Q: How does an antibody grip a mostly helical surface where charged side chains lie among hydrophobic ones, given that burying a charge means stripping away its water? The target is the preprotein translocase subunit TatB from Bacillota, possibly a single domain of it, and the binder is an Fv.

Target: MVDARGCSCPEPVIMIKKALSSKESRYEMMVDSKNALENVTRFVKGEGYDVVVTEENGEYKLVITK

Starting Fv: VH: QVQLVQSGAEVKKPGASVKVSCKASGYTFTSNDINWMRQAPGQGLEWMGWINPDKGTATYADKFQGRVTFTLDTSISTAYMELSRLRSDDTAVYYCAREDSKTFAMDYWGQGTLVTVSS VL: DVVMTQSPLSLPVTLGQPASISCRSSQSSLYGENNYLLHWYLQKPGQSPQLLIYLVSNRASGVPDRFSGSGSGTDFTLKISRVEAEDVGVYYCMQVLHLPNTFGQGTKLEIK

A: Comparing variants shows which chemistry suits each position. All structures here are computed, and the binding verdicts are drawn from them, not from measurements. Each mutation is made on the template, the best design so far, and numbering runs sequentially along each chain.

Q: Is predicted binding increased, decreased or unchanged by heavy-chain D33->W, in CDR-H1?

A: Greatly decreased. The aspartate forms a salt bridge with target K18, whereas the tryptophan variant cannot be placed reliably on the target. Lost charge and added bulk are both plausible causes. The starting design remains the template.

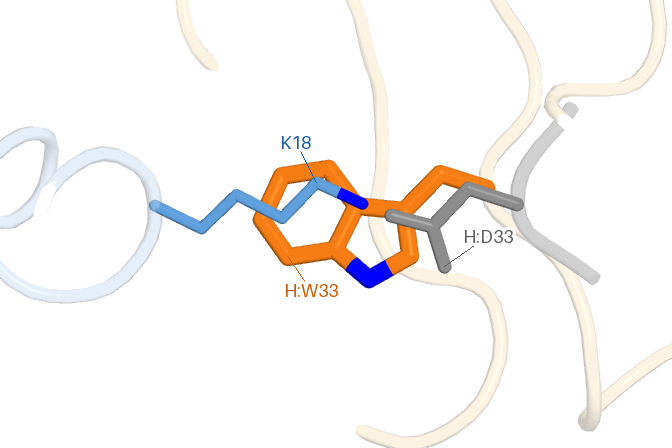
Heavy-chain D33->W beside target K18, with the old side chain in gray, the new one in orange and the target in blue. Here and below, any dashes link polar atoms that lie close in one sampled model; the text goes by what most predictions agree on, which may be fewer bonds.

Q: Does light-chain L30->F, in CDR-L1, reduce the predicted affinity?

A: No, it leaves it about as it is. Leucine grazes target R42 and phenylalanine rests against it, while light-chain E33 gains a hydrogen bond to target N35. The added contact brings no evident benefit, so leucine stays.

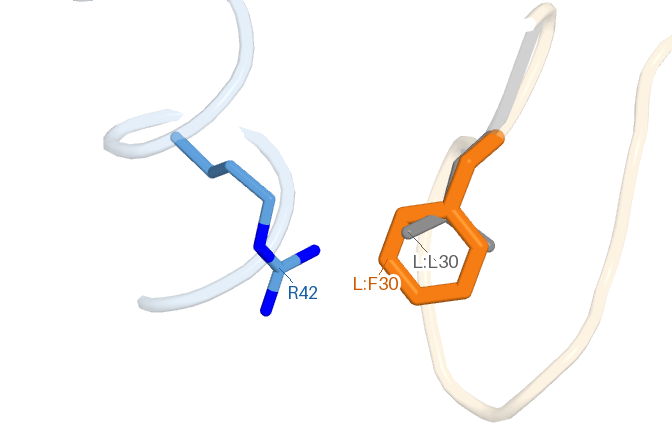
Light-chain L30->F beside target R42.

Q: What happens to binding with light-chain N101->D, in CDR-L3?

A: It is predicted to go up. Asparagine's hydrogen bond to target K17 becomes a salt bridge. Aspartate has almost the same shape, so it probably adds attraction to the positive lysine without demanding more room. This variant becomes the template.

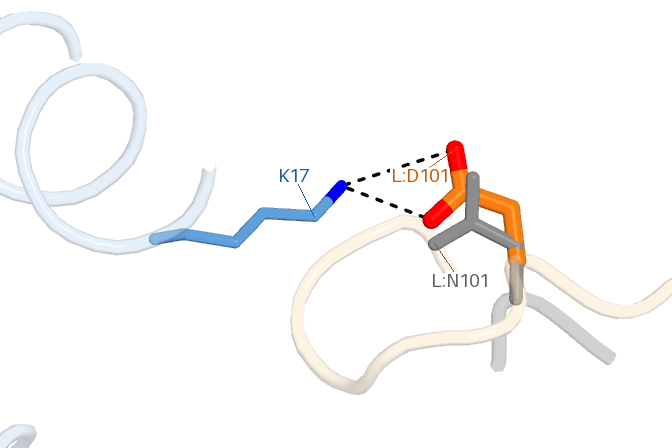
Light-chain N101->D beside target K17.

Q: Is light-chain L97->V, in the same loop, a favourable change?

A: No, it is predicted to be unfavourable. Both side chains lie against target F43, but the shorter, beta-branched valine may fit the ring less snugly. Light-chain Y31 gains hydrogen bonding and packing with target N39, apparently without compensating. Leucine is kept.

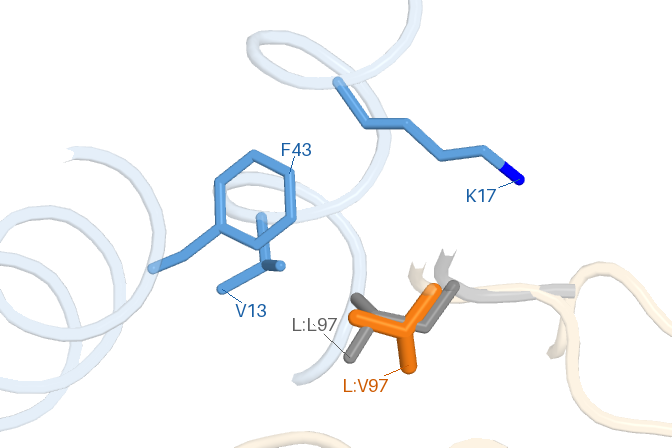
Light-chain L97->V with target V13, K17 and F43.

Q: Is modelled binding enhanced by heavy-chain T59->Y, in CDR-H2?

A: No, it is essentially unaltered. Tyrosine keeps threonine's packing against target S21 but loses the hydrogen bond, and heavy-chain W50 comes away from target K17. Neither lost contact seems decisive, and the template is unchanged.

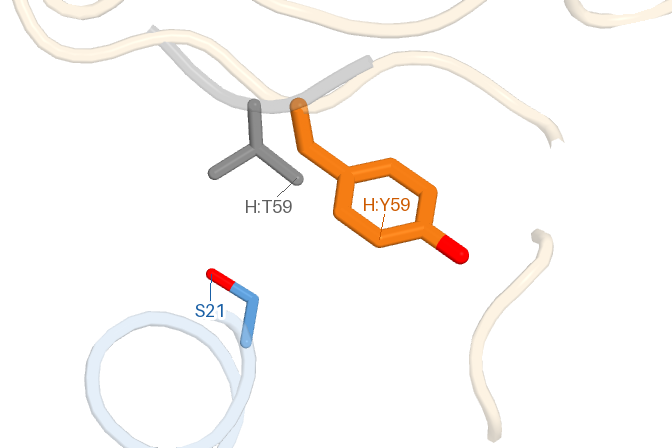
Heavy-chain T59->Y beside target S21.

Q: Which word fits predicted binding with light-chain L99->A, in CDR-L3: stronger or weaker?

A: Neither; it is about equal. Leucine sits against target K17 and S21, while alanine only brushes K17, and heavy-chain W50 again loses its contact with that lysine. This packing appears to contribute little. The mutation is not carried forward.

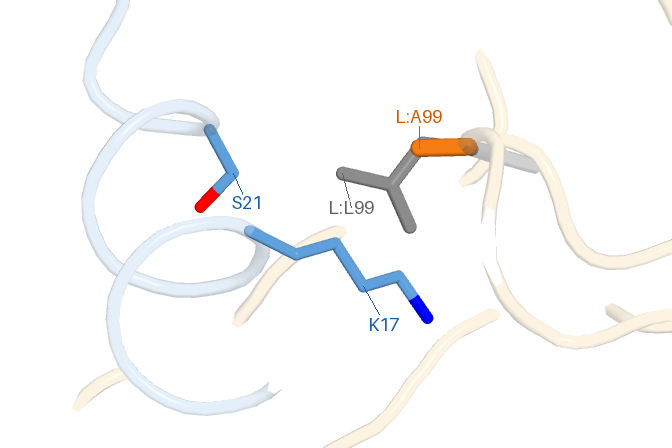
Light-chain L99->A with target K17 and S21.

Q: How is the effect of heavy-chain A58->P, in CDR-H2, classified?

A: Predicted binding is roughly unchanged. Neither residue makes lasting contact with the target, and the loop seems to tolerate proline's restricted backbone without profiting from it. Alanine stays.

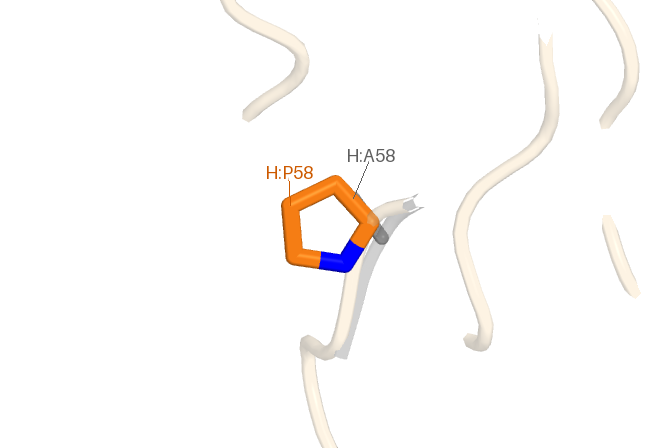
Heavy-chain A58->P, with no target residue near enough to draw.

Q: Does light-chain L30->Q lower the expected affinity?

A: No, it raises it. In this comparison neither leucine nor glutamine touches the target consistently, so the contacts do not explain the gain. A polar side chain might suit this part of CDR-L1 better than leucine or phenylalanine, but that is conjecture. Q30 joins D101 in the template's light chain.

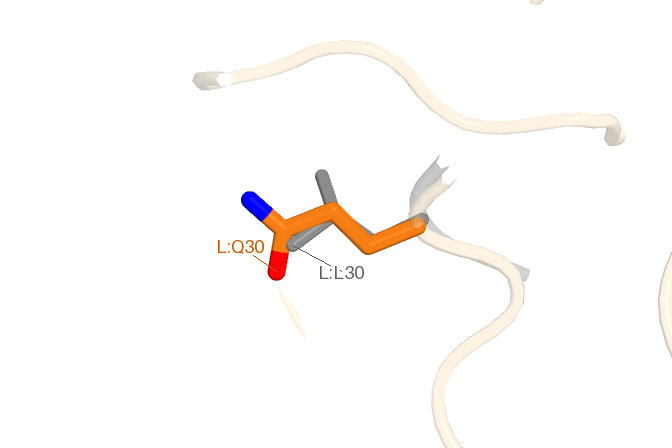
Light-chain L30->Q, with no target residue close enough to show.

Q: What becomes of binding with heavy-chain D33->E?

A: It is predicted to go down. Glutamate keeps the salt bridge to target K18 and also packs against that lysine, so charge alone is not enough. Its extra methylene may force a less comfortable geometry. Aspartate is retained.

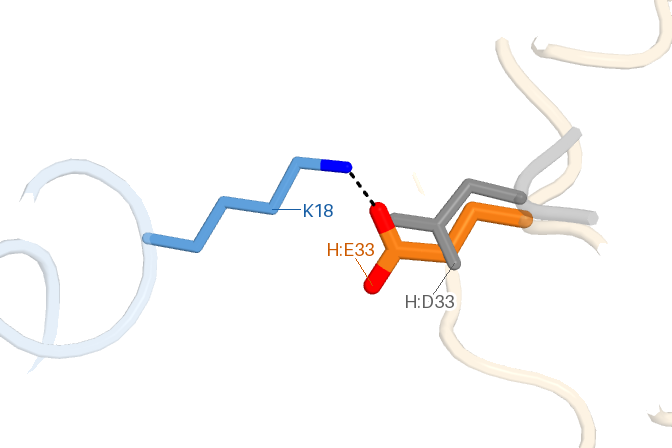
Heavy-chain D33->E beside target K18.

Q: Would light-chain Y31->H, in CDR-L1, count as favourable?

A: No, the prediction is unfavourable. Tyrosine covers target C9, P10 and V13, whereas histidine makes only glancing contact with target R42. The smaller, more polar ring is probably a poor partner for that hydrophobic patch, and the template keeps tyrosine.

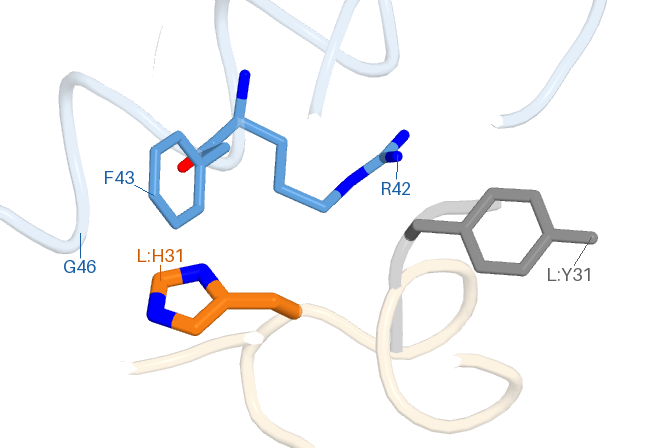
Light-chain Y31->H with target R42, F43 and G46, the previous binder overlaid on the new pose.

Q: Does light-chain V96->E, in CDR-L3, enhance computed binding?

A: No, it is much the same. Either residue hydrogen-bonds to target K17 through its backbone, which may explain why the side chain matters little. The new carboxylate forms no salt bridge, so merely adding an acid near a lysine need not help. Valine stays.

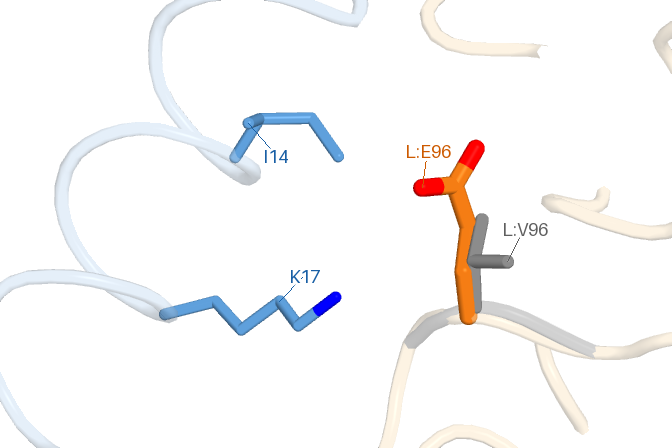
Light-chain V96->E with target I14 and K17.

Q: Is binding predicted to be stronger or weaker with heavy-chain E99->Y, in CDR-H3?

A: Weaker. Glutamate forms a salt bridge with target K18, alongside heavy-chain D33, while tyrosine only skims target I14 and K18. A neutral ring presumably cannot replace the charge pairing, and glutamate is kept.

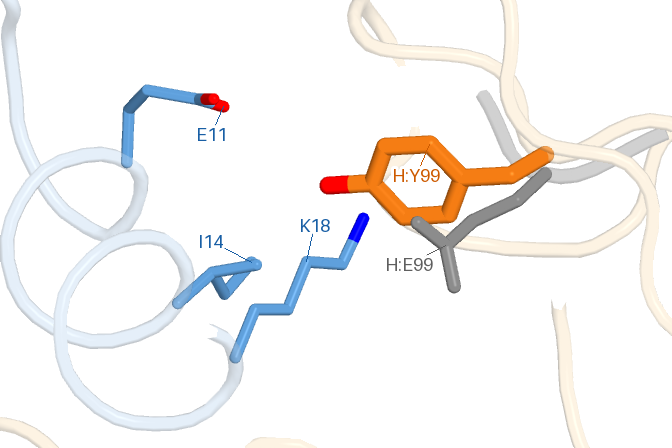
Heavy-chain E99->Y with target E11, I14 and K18.

Q: For heavy-chain D33->Y, is modelled binding increased, decreased or unchanged?

A: Sharply decreased. Tyrosine leans against target K18, but the salt bridge is gone. With both aromatics faring far worse and glutamate also falling short, this position appears to need negative charge on a short side chain. The template keeps aspartate.

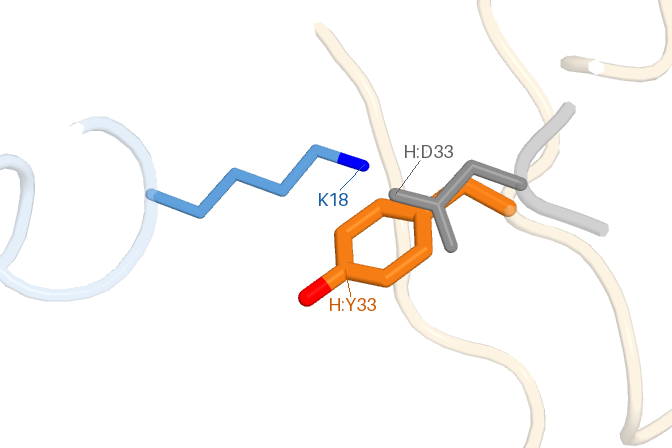
Heavy-chain D33->Y beside target K18.

Q: Does heavy-chain F104->G, in CDR-H3, reduce the predicted affinity?

A: No, it raises it greatly. Phenylalanine presses against target P10, E11 and I14, while glycine scarcely reaches I14. Meanwhile, light-chain L55 settles against target P10, and heavy-chain K102 regains the salt bridge to target E11 seen in the starting design. The ring may hold its neighbours away from the target, or glycine's flexibility may let the loop sit better. This variant becomes the template.

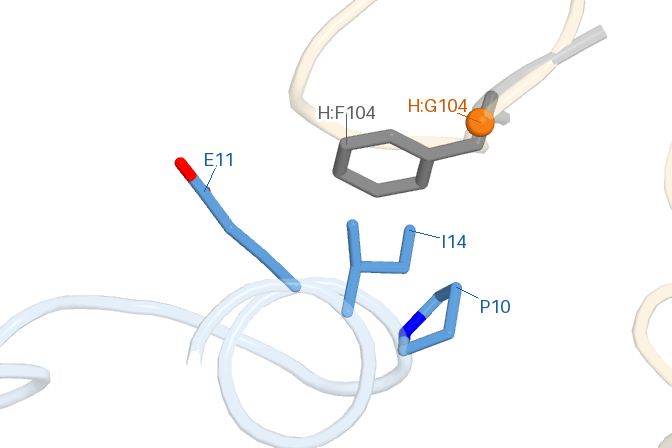
Heavy-chain F104->G with target P10, E11 and I14.

Q: What happens to binding with heavy-chain W50->Y, in CDR-H2?

A: It is expected to stay put. Both rings lie against target K18, so the smaller aromatic seems sufficient to flank the lysine. The template retains tryptophan.

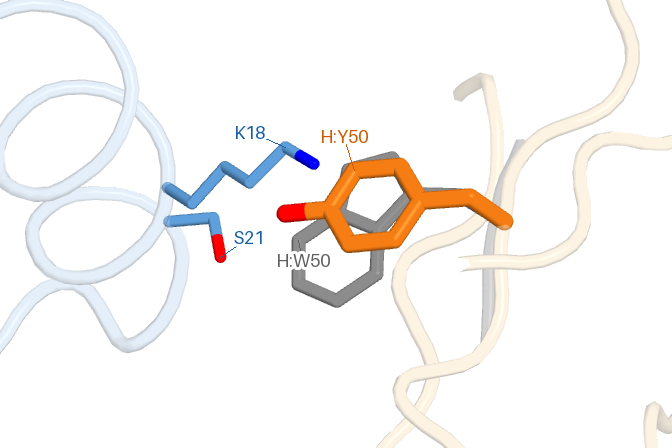
Heavy-chain W50->Y with target K18 and S21.

Q: Is heavy-chain K102->R, in CDR-H3, a favourable mutation?

A: It is predicted to be neutral. Lysine's salt bridge to target E11 gives way to faint arginine contacts with target P10, E11 and I14. Heavy-chain S101 gains a hydrogen bond to that glutamate, which may offset the loss. Lysine stays.

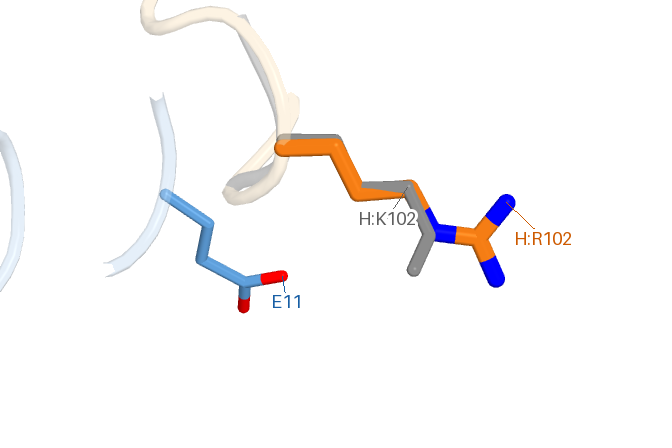
Heavy-chain K102->R beside target E11.

Q: Which design ranks highest overall?

A: The one with light-chain L30->Q + light-chain N101->D + heavy-chain F104->G. Its predicted binding is far better than that of the starting design, and its interface is modelled with confidence.

Final Fv: VH: QVQLVQSGAEVKKPGASVKVSCKASGYTFTSNDINWMRQAPGQGLEWMGWINPDKGTATYADKFQGRVTFTLDTSISTAYMELSRLRSDDTAVYYCAREDSKTGAMDYWGQGTLVTVSS VL: DVVMTQSPLSLPVTLGQPASISCRSSQSSQYGENNYLLHWYLQKPGQSPQLLIYLVSNRASGVPDRFSGSGSGTDFTLKISRVEAEDVGVYYCMQVLHLPDTFGQGTKLEIK

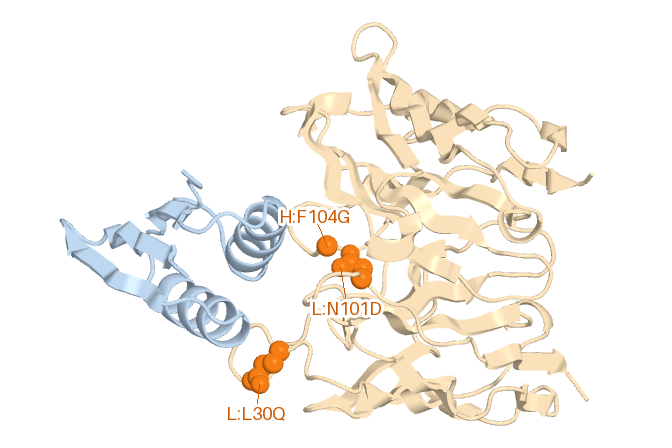
The whole final complex, with the target in pale blue, the binder in pale orange and the side chains that differ from the start as orange spheres.

Q: What does this target want from a binder?

A: The predictions favour well-placed carboxylates facing its lysines: heavy-chain D33 and E99 for target K18, and light-chain D101 for target K17. They also favour hydrophobic cover from light-chain Y31 over target C9, P10 and V13, and from light-chain L97 against target F43. Glycine is strongly preferred to phenylalanine at heavy-chain 104, and glutamine does best at light-chain 30 for reasons the contacts leave open.

Heavy-chain 50, 58, 59 and 102 and light-chain 96 and 99 tolerate the replacements tried. The predictions argue against aromatics in place of the acids around target K18, a longer acid at heavy-chain 33, histidine at light-chain 31 and valine at light-chain 97.